Antibody Fv variants against dynein light chain roadblock

The target was dynein light chain roadblock, a small subunit of the eukaryotic dynein motor.

Target sequence: MTAVNEVEEAVKRINSHKGVLGVLIINNEGIPIKTTLENAETVQHAALITHFARKARAVVTALDPTNELTFLRVRSKSHEIMIAPDKDYTLVVLQNPA

Starting Fv: VH: QVQLQESGPGLVKPSETLSLTCTVSGFSVSTRGLHWVRQAPGKGLEWLGVIYNNGDAEYNTPFTSRLTISVDTSKNQFSLKLSSVTAADTAVYYCARPTLDITLHWGQGTLVTVSS VL: EIVLTQSPDFQSVTPKEKVTITCRASQSVESRLHWYQQKPDQSPKLLIKHADTLESGIPSRFSGSGSGTDFTLTINSLEAEDAATYYCQQSYSDLWTFGQGTKLEIK

Predicted starting complex, target first:
């Protein structure tokens, strides 16, 4: 099984959970690798979340250089965005926080 | 661009099963779910139920015994079946896709008349 | 089931007047309350999302307010094209519900 197939299966599994509105995987440059979102949604989320995650990471490291950001959750009026950075990519899940 | 098109018979006889299809373009039915809403002539909007992207469905309480919502990923379609219909089931039936804001993007609607 | 009760059921109004429509929920829906406009023979059209946020392309004369159980839709200077039926809808619970509707007519 190729790495692409493993990503596709993980996205399908996450997207099948009740309340999940979308799944987005971006690389370290902010380029979408896999998405369940519409094209315009994908572009906007990838760009904004990449910049946000970089700032969050910088805060964690500035407060303690031996630490690292592992998880970020943003709740708004409409939904939650869960951001899980990894070495090579970032997993983004949009969900209804019911 | 997301488009939703309801289709089905305009006339259904009492006691039979009403069957509708919602054909989707601009997104895959496996990535986001779908709601069904109806409106009897001159009446308000009535939420019927939802099918989630995992194939599970939830129905408004009065319809739990008569309503089935399903998805066909190979045809990129959602379906609604309402059994044992009466004249009270005469309505415009809408399919509607949830947005990321958890609001609805509506189809055009299709009138179904239940009459002998 | 979360019941949404709108008031009034019907209102006949003069152009350029301010119109207020209320929606009361049987339990808190936080800000998960949305307003739709429906003209005859048309699909509902989203006006206000999440209690107070104007949908793109909707005229600024429409506004919404409230949270929890009490919500208001306001049309600040009614235009003839605003004659329609207005519905509130909650998306807080898995079982979505609509208010019974408020019909606005132009005198």
């Amino acid at each position: 099984m190729t790495a692409v197939n493993e990503v596709e299966e993980a996205v399908k599994r996450i997207n099948s959970h009740k309340g999940v509105l979308g799944v987005l995987i971006i690389n370290n440059e902010g380029i979408p690798i896999k998405t369940t979102l519409e094209n315009a949604e994908t572009v906007q989320h990838a760009a904004l979340i990449t910049h946000f995650a970089r700032k969050a990471r910088a805060v964690v490291t500035a407060l303690d250089p031996t630490n690292e950001l592992t998880f970020l959750r943003v709740r708004s009026k409409s939904h939650e965005i869960m951001i899980a950075p990894d070495k090579d990519y970032t997993l983004v899940v949009l969900q209804n926080p019911a | 661009q997301v488009q939703l098109q309801e289709s089905g018979p305009g006339l259904v006889k009492p006691s039979e099963t009403l069957s509708l299809t919602c054909t989707v373009s601009g997104f895959s039915v496996s990535t986001r779910g779908l709601h069904w809403v109806r409106q009897a002539p001159g009446k308000g909007l009535e939420w019927l139920g939802v099918i989630y992207n995992n194939g599970d469905a939830e129905y408004n309480t009065p319809f739990t015994s008569r309503l089935t919502i399903s998805v066909d990923t190979s045809k990129n379609q959602f379906s609604l079946k309402l059994s044992s219909v009466t004249a009270a089931d005469t309505a415009v039936y809408y399919c509607a896709r949830p947005t990321l804001d958890i609001t609805l993007h509506w189809g055009q609607g299709t009138l179904v008349t239940v009459s002998s | 089931e979360i019941v949404l009760t709108q008031s009034p059921d019907f209102q006949s109004v003069t152009p350029k007047e301010k119109v207020t429509i209320t929606c009361r929920a049987s339990q808190s829906v936080e800000s998960r309350l949305h307003w739709y406009q429906q003209k005859p023979d048309q699909s509902p059209k989203l006006l206000i999302k999440h209690a107070d946020t104007l949908e793109s392309g909707i005229p600024s004369r429409f506004s919404g307010s409230g949270s929890g159980t009490d919500f208001t839709l306001t049309i600040n200077s009614l235009e003839a094209e605003d004659a329609a039926t207005y519905y509130c809808q909650q998306s807080y619970s898995d079982l979505w519900t609509f208010g019974q509707g408020t019909k606005l007519e132009i005198k």

The site combined hydrophobic target residues (Leu21, Leu94) with charged ones (Lys18, Glu38, Glu41, Lys77) and polar ones (Asn15, Ser16, Ser78, Asn96). All structures and binding outcomes were computed, not measured. Antibody residues are labelled heavy or light, and numbering is sequential along each chain.

1. Heavy D56E lengthened a CDR-H2 aspartate that had no lasting target contact. Set against the parent sequence, the mutant was indistinguishable in predicted binding and was not kept. The glutamate also stayed clear of the target, which probably explained the tolerance.

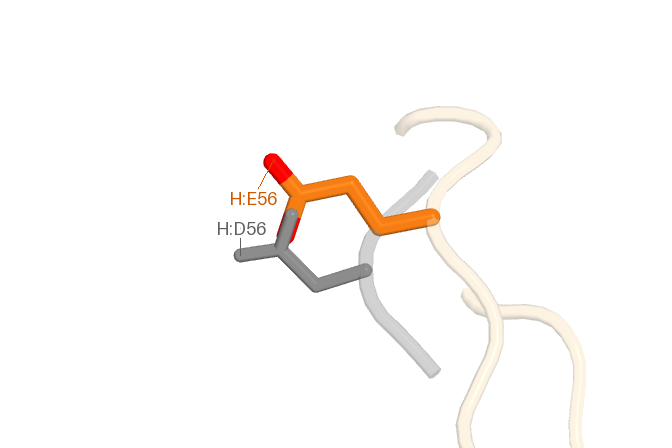
Heavy D56E, with the old side chain gray and the new orange; target residues, blue in close-ups, are too distant to appear here. In every panel, a dashed line is a polar contact in that particular model; the text follows the consensus of the predictions, so the two can differ.

2. Heavy R32I + heavy R97Y replaced the CDR-H1 and CDR-H3 arginines that formed salt bridges with target Glu41 and Glu38, respectively. The pair was classed as sharply lowering predicted affinity and was dropped. The complex could not be modelled reliably. Lost charge pairing was a plausible cause, though neither mutation was tested alone.

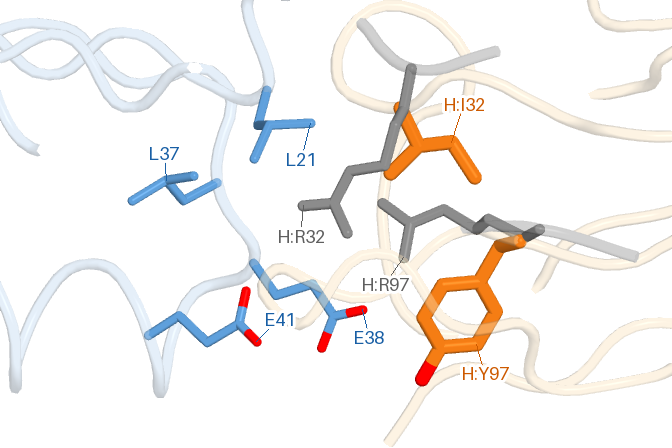
Heavy R32I + heavy R97Y, with target Leu21, Leu37, Glu38 and Glu41.

3. Heavy N54D changed a CDR-H2 asparagine that lay against target Ser16 and hydrogen-bonded to its backbone. In the prediction, this mutant looked like a large step backward, and the parent sequence stood. No dependable binding geometry emerged. Aspartate has a similar shape but adds a charge and lacks the amide donor, which that backbone may have required.

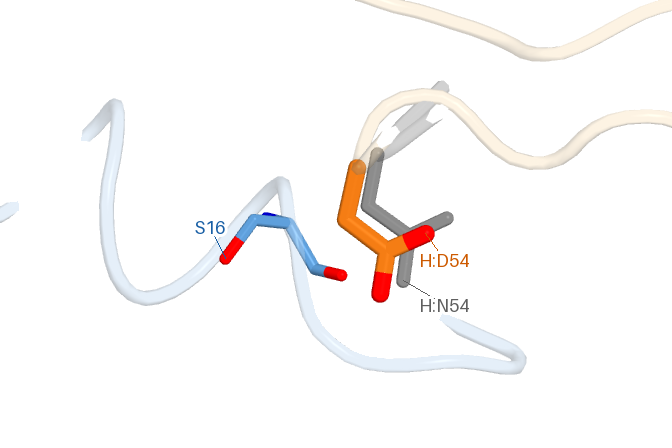
Heavy N54D beside target Ser16.

4. Heavy P98V replaced a CDR-H3 proline that made no consistent target contact. Compared with the parent sequence, its modelled binding was judged better, and the mutation was carried forward. The valine only grazed target Leu21, but heavy Arg32 gained a hydrogen bond to that residue's backbone, while heavy Leu100 lost contact with target Leu37. Removing the proline may have let neighbouring loops settle more favorably.

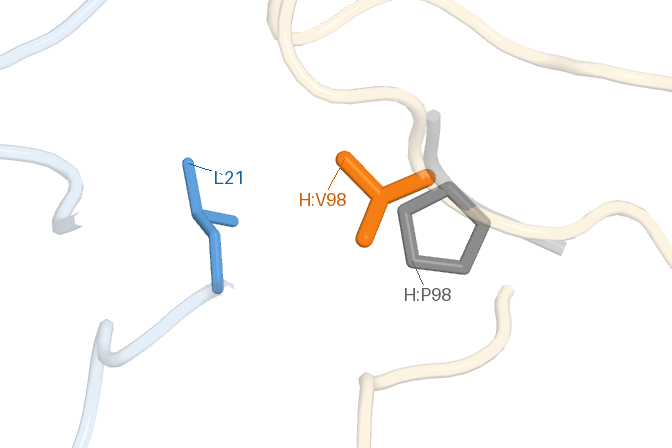
Heavy P98V beside target Leu21.

5. Heavy T103V exchanged a hydroxyl for a methyl at a CDR-H3 position without persistent target contact. Next to the parent sequence, the mutant was predicted to bind far worse and was discarded. Its placement on the target was uncertain, and the contacts did not explain the loss. The hydroxyl may have supported the loop's shape.

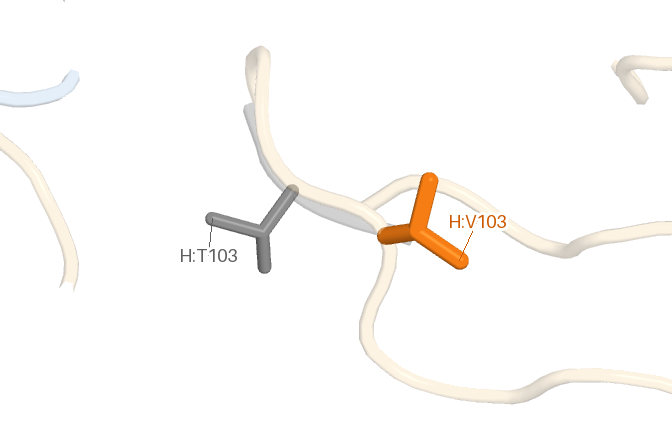
Heavy T103V laid onto the parent sequence's pose, with no target residue near enough to draw.

6. Heavy D56E + light H50Q altered the non-contacting CDR-H2 aspartate and a CDR-L2 histidine that rested on target Lys77 and Ser78. With these mutations, computed affinity rose, and both entered the parent sequence. Heavy Glu56 remained out of contact. Light Gln50 kept the packing and added a backbone hydrogen bond with target Lys77, while light Arg32 gained one to the backbone of target Ser78. This suggested a closer fit along that target loop.

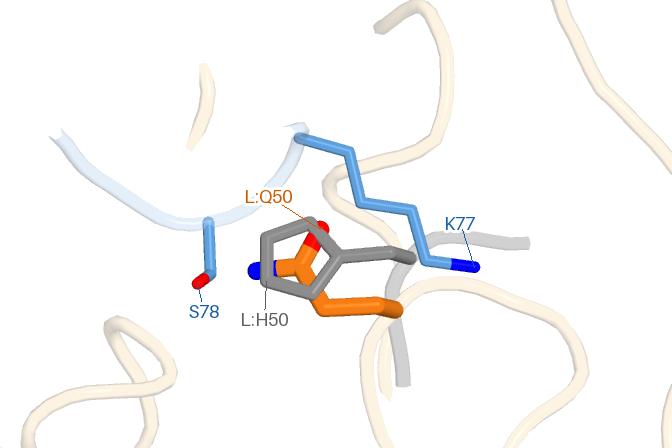
Light H50Q with target Lys77 and Ser78.

7. Light Q50H reverted the glutamine that contacted target Lys77 and Ser78, leaving heavy Glu56 in place. Against the parent sequence, predicted binding proved inferior, so glutamine stayed. Histidine still packed there, but the newly gained hydrogen bonds vanished, as did packing of heavy Arg32 against target Leu21. This tied the preceding gain to glutamine, whose flexible side chain probably suited the loop better than a ring.

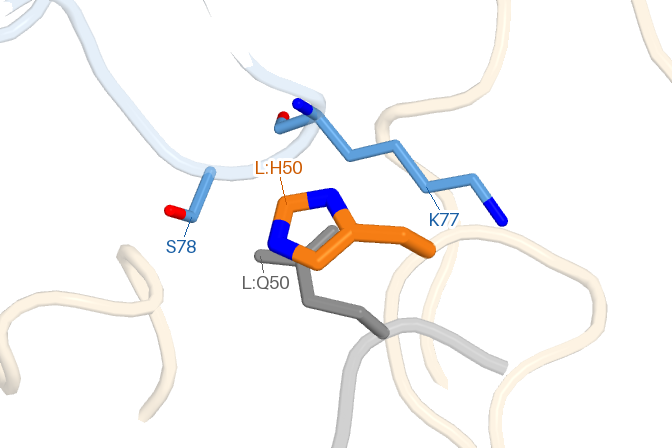
Light Q50H with target Lys77 and Ser78.

8. Heavy L100N + light D52N changed a CDR-H3 leucine and a CDR-L2 aspartate. The leucine touched target Leu21, Glu41 and Leu94 and made a backbone hydrogen bond with His79; the aspartate paired with target Lys77. The mutant was marked as greatly reducing expected affinity and was set aside. No trustworthy pose resulted. Lost hydrophobic packing, the lost salt bridge or both could have been responsible.

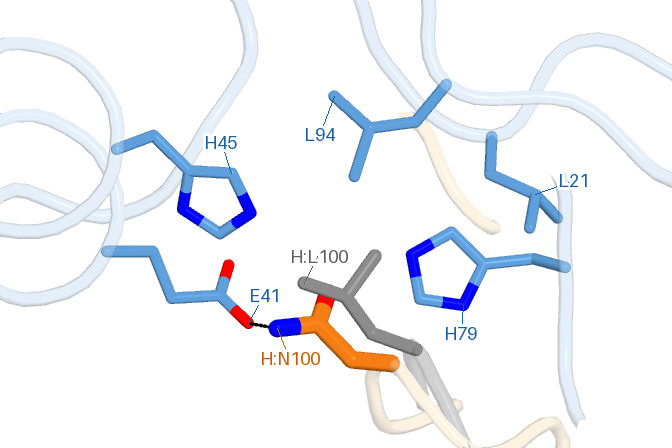
Heavy L100N among target Leu21, Glu41, His45, His79 and Leu94.

9. Heavy N53F replaced a CDR-H2 asparagine hydrogen-bonded to the backbone of target Asn15 and Val20. As modelled, it looked like a major setback and was not kept. Phenylalanine found no stable contact, and heavy Ser30 lost its bond to target Asn15, although light Arg32 picked up target Pro97. A bulky nonpolar ring seemed ill suited to this stretch of polar backbone.

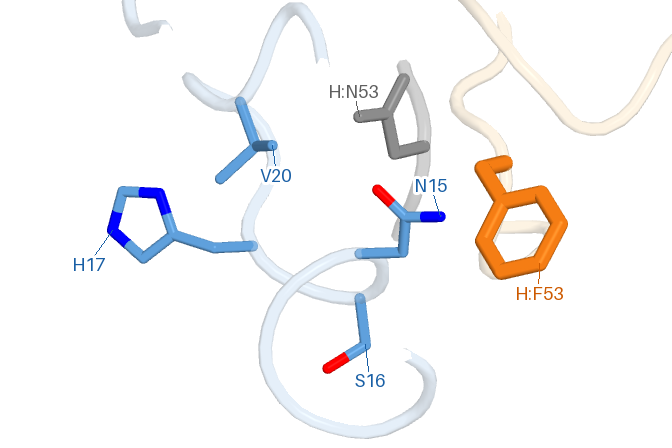
Heavy N53F with target Asn15, Ser16, His17 and Val20.

10. Heavy G33P replaced a CDR-H1 glycine that had no regular target contact. Weighed against the parent sequence, its predicted binding was judged better, and it became the new parent sequence. Proline only brushed target Val20 and Leu21. It may have filled a small gap or stiffened the loop beside heavy Arg32.

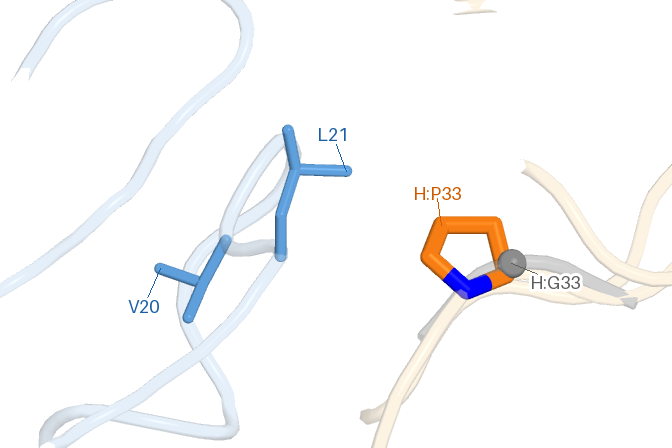
Heavy G33P with target Val20 and Leu21.

11. Heavy V98I enlarged the valine that grazed target Leu21. The mutant was predicted to bind about as well as the parent sequence, so valine stayed. Isoleucine packed more fully against target Leu21, but heavy Ile102 lost that contact, and light Arg32 and light Gln50 lost hydrogen bonds with target Lys77. The gain and losses apparently cancelled.

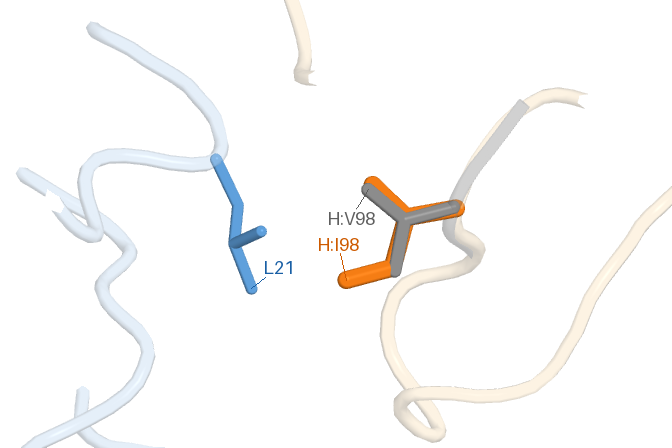
Heavy V98I beside target Leu21.

12. Heavy G26Y + heavy I102S changed a CDR-H1 glycine that skimmed target Glu38 and a CDR-H3 isoleucine that lay against target Leu21 and Asn96. With this pair, modelled affinity fell steeply, and neither was kept. Heavy Tyr26 made no lasting contact, while heavy Ser102 hydrogen-bonded to target Asn96. Light Arg32 traded its own bond there for contact with target Pro97, and heavy Leu100 left target Glu41. Uncovering target Leu21 was a plausible cost, but the mutations were not separated.

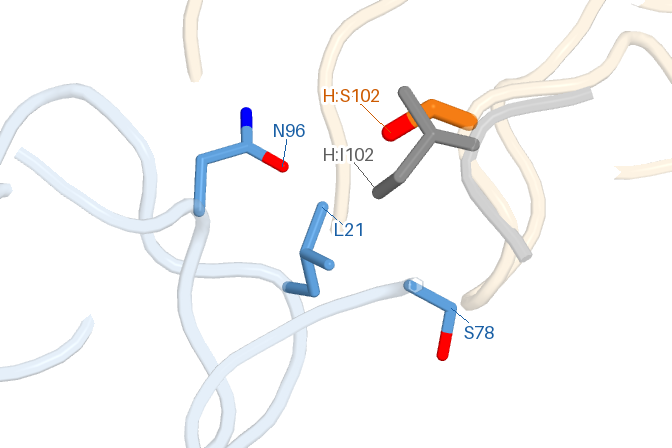
Heavy I102S with target Leu21, Ser78 and Asn96.

13. Heavy P33Y replaced the proline that brushed target Val20 and Leu21. Set against the parent sequence, its computed binding was far inferior, and proline stayed. Tyrosine hydrogen-bonded to the backbone of target Gly19 and Val20 and pressed against Gly19 and Leu21. However, the light chain lost backbone hydrogen bonds with target Lys77 and Ser78. The large ring may have shifted the Fv in a way that compact proline did not.

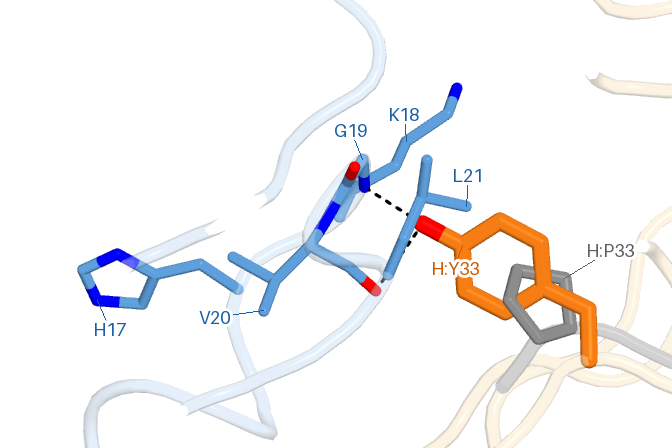
Heavy P33Y with target His17, Lys18, Gly19, Val20 and Leu21.

14. Heavy S30N + light R32Y changed a CDR-H1 serine whose backbone bonded to target Asn15, and a CDR-L1 arginine hydrogen-bonded to target Asn96 and the backbone of Lys77 and Ser78. The mutant was classed as lowering predicted affinity and was dropped. Heavy Asn30 kept its bond, whereas light Tyr32 only skimmed the arginine's partners and target Pro97. That pointed toward the arginine's loss, without isolating it.

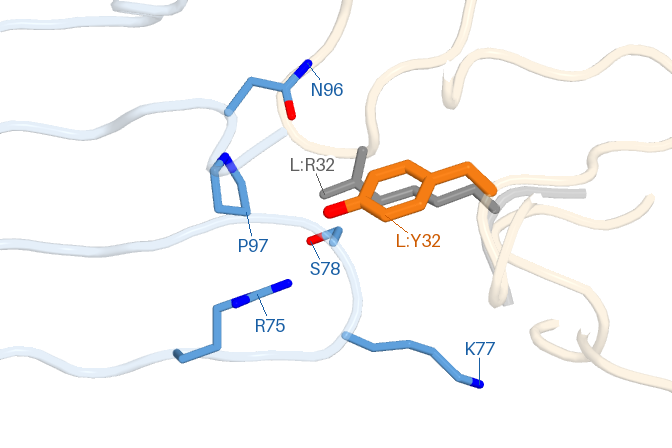
Light R32Y with target Arg75, Lys77, Ser78, Asn96 and Pro97.

15. Heavy S30T added a methyl to the serine bonded to target Asn15. In the prediction, the mutant looked like a wash, and serine stayed. Threonine preserved the hydrogen bond, as asparagine had, presumably because it came from the antibody's backbone.

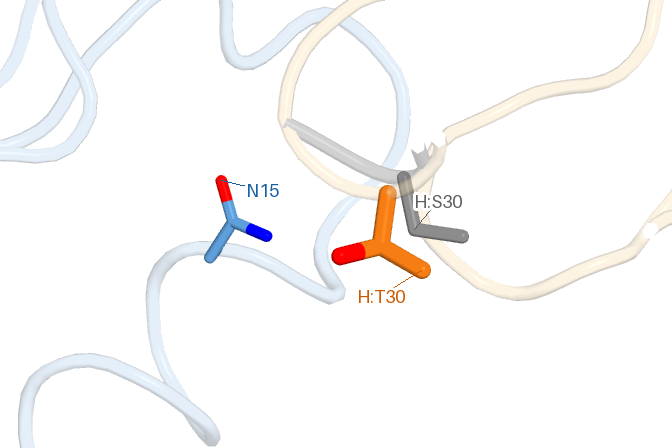
Heavy S30T beside target Asn15.

16. Heavy L100I moved the branch point of the leucine that contacted target Leu21, Glu41, His79 and Leu94. Compared with the parent sequence, its modelled binding was judged worse, and leucine stayed. Isoleucine kept the backbone bond and packed against target His79 and Leu94, but no longer against Leu21 or Glu41. Light Arg32 also lost its bond to target Ser78. Shape seemed to matter here as well as hydrophobicity.

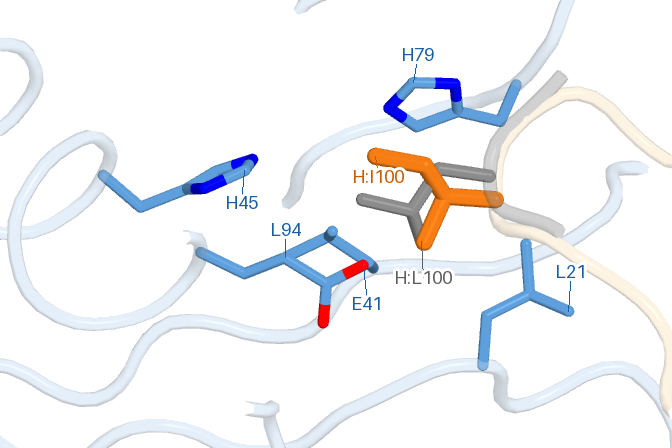
Heavy L100I among target Leu21, Glu41, His45, His79 and Leu94.

The best design was mutant 10, carrying heavy G33P + heavy D56E + heavy P98V + light H50Q. It was predicted to bind far better than the start, with moderate confidence in its interface.

Final Fv: VH: QVQLQESGPGLVKPSETLSLTCTVSGFSVSTRPLHWVRQAPGKGLEWLGVIYNNGEAEYNTPFTSRLTISVDTSKNQFSLKLSSVTAADTAVYYCARVTLDITLHWGQGTLVTVSS VL: EIVLTQSPDFQSVTPKEKVTITCRASQSVESRLHWYQQKPDQSPKLLIKQADTLESGIPSRFSGSGSGTDFTLTINSLEAEDAATYYCQQSYSDLWTFGQGTKLEIK

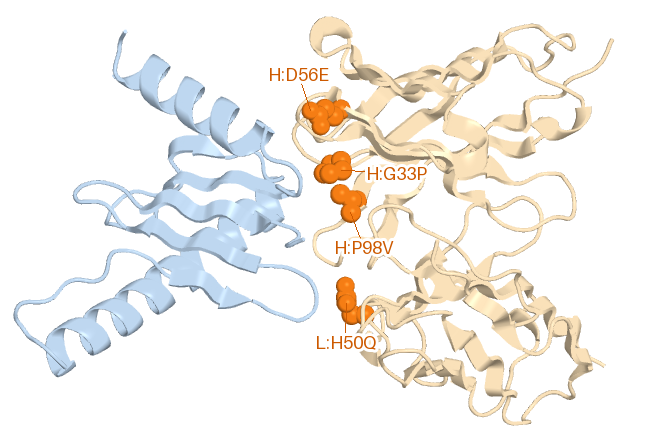
The final complex, with the target pale blue, the Fv pale orange and side chains that differ from the start as orange spheres.

Overall, the predictions favored hydrophobic cover of target Leu21 and Leu94 by heavy Leu100, with heavy Ile102 alongside. Around this patch, they favored polar side chains along the target backbone: heavy Asn53, heavy Asn54, light Gln50 and probably light Arg32. Salt bridges joined heavy Arg32 to target Glu41, heavy Arg97 to target Glu38, light Asp52 to target Lys77, and heavy Glu58 and light Asp94 to target Lys18, though none was tested alone.

Positions with little direct contact also mattered: the predictions preferred proline at heavy 33, valine or isoleucine at heavy 98 and threonine at heavy 103. They tolerated conservative changes at heavy 30 and 56. They disfavored aromatic bulk at heavy 33 or 53, aspartate at heavy 54, isoleucine at heavy 100 and removing heavy Arg32 and Arg97 together.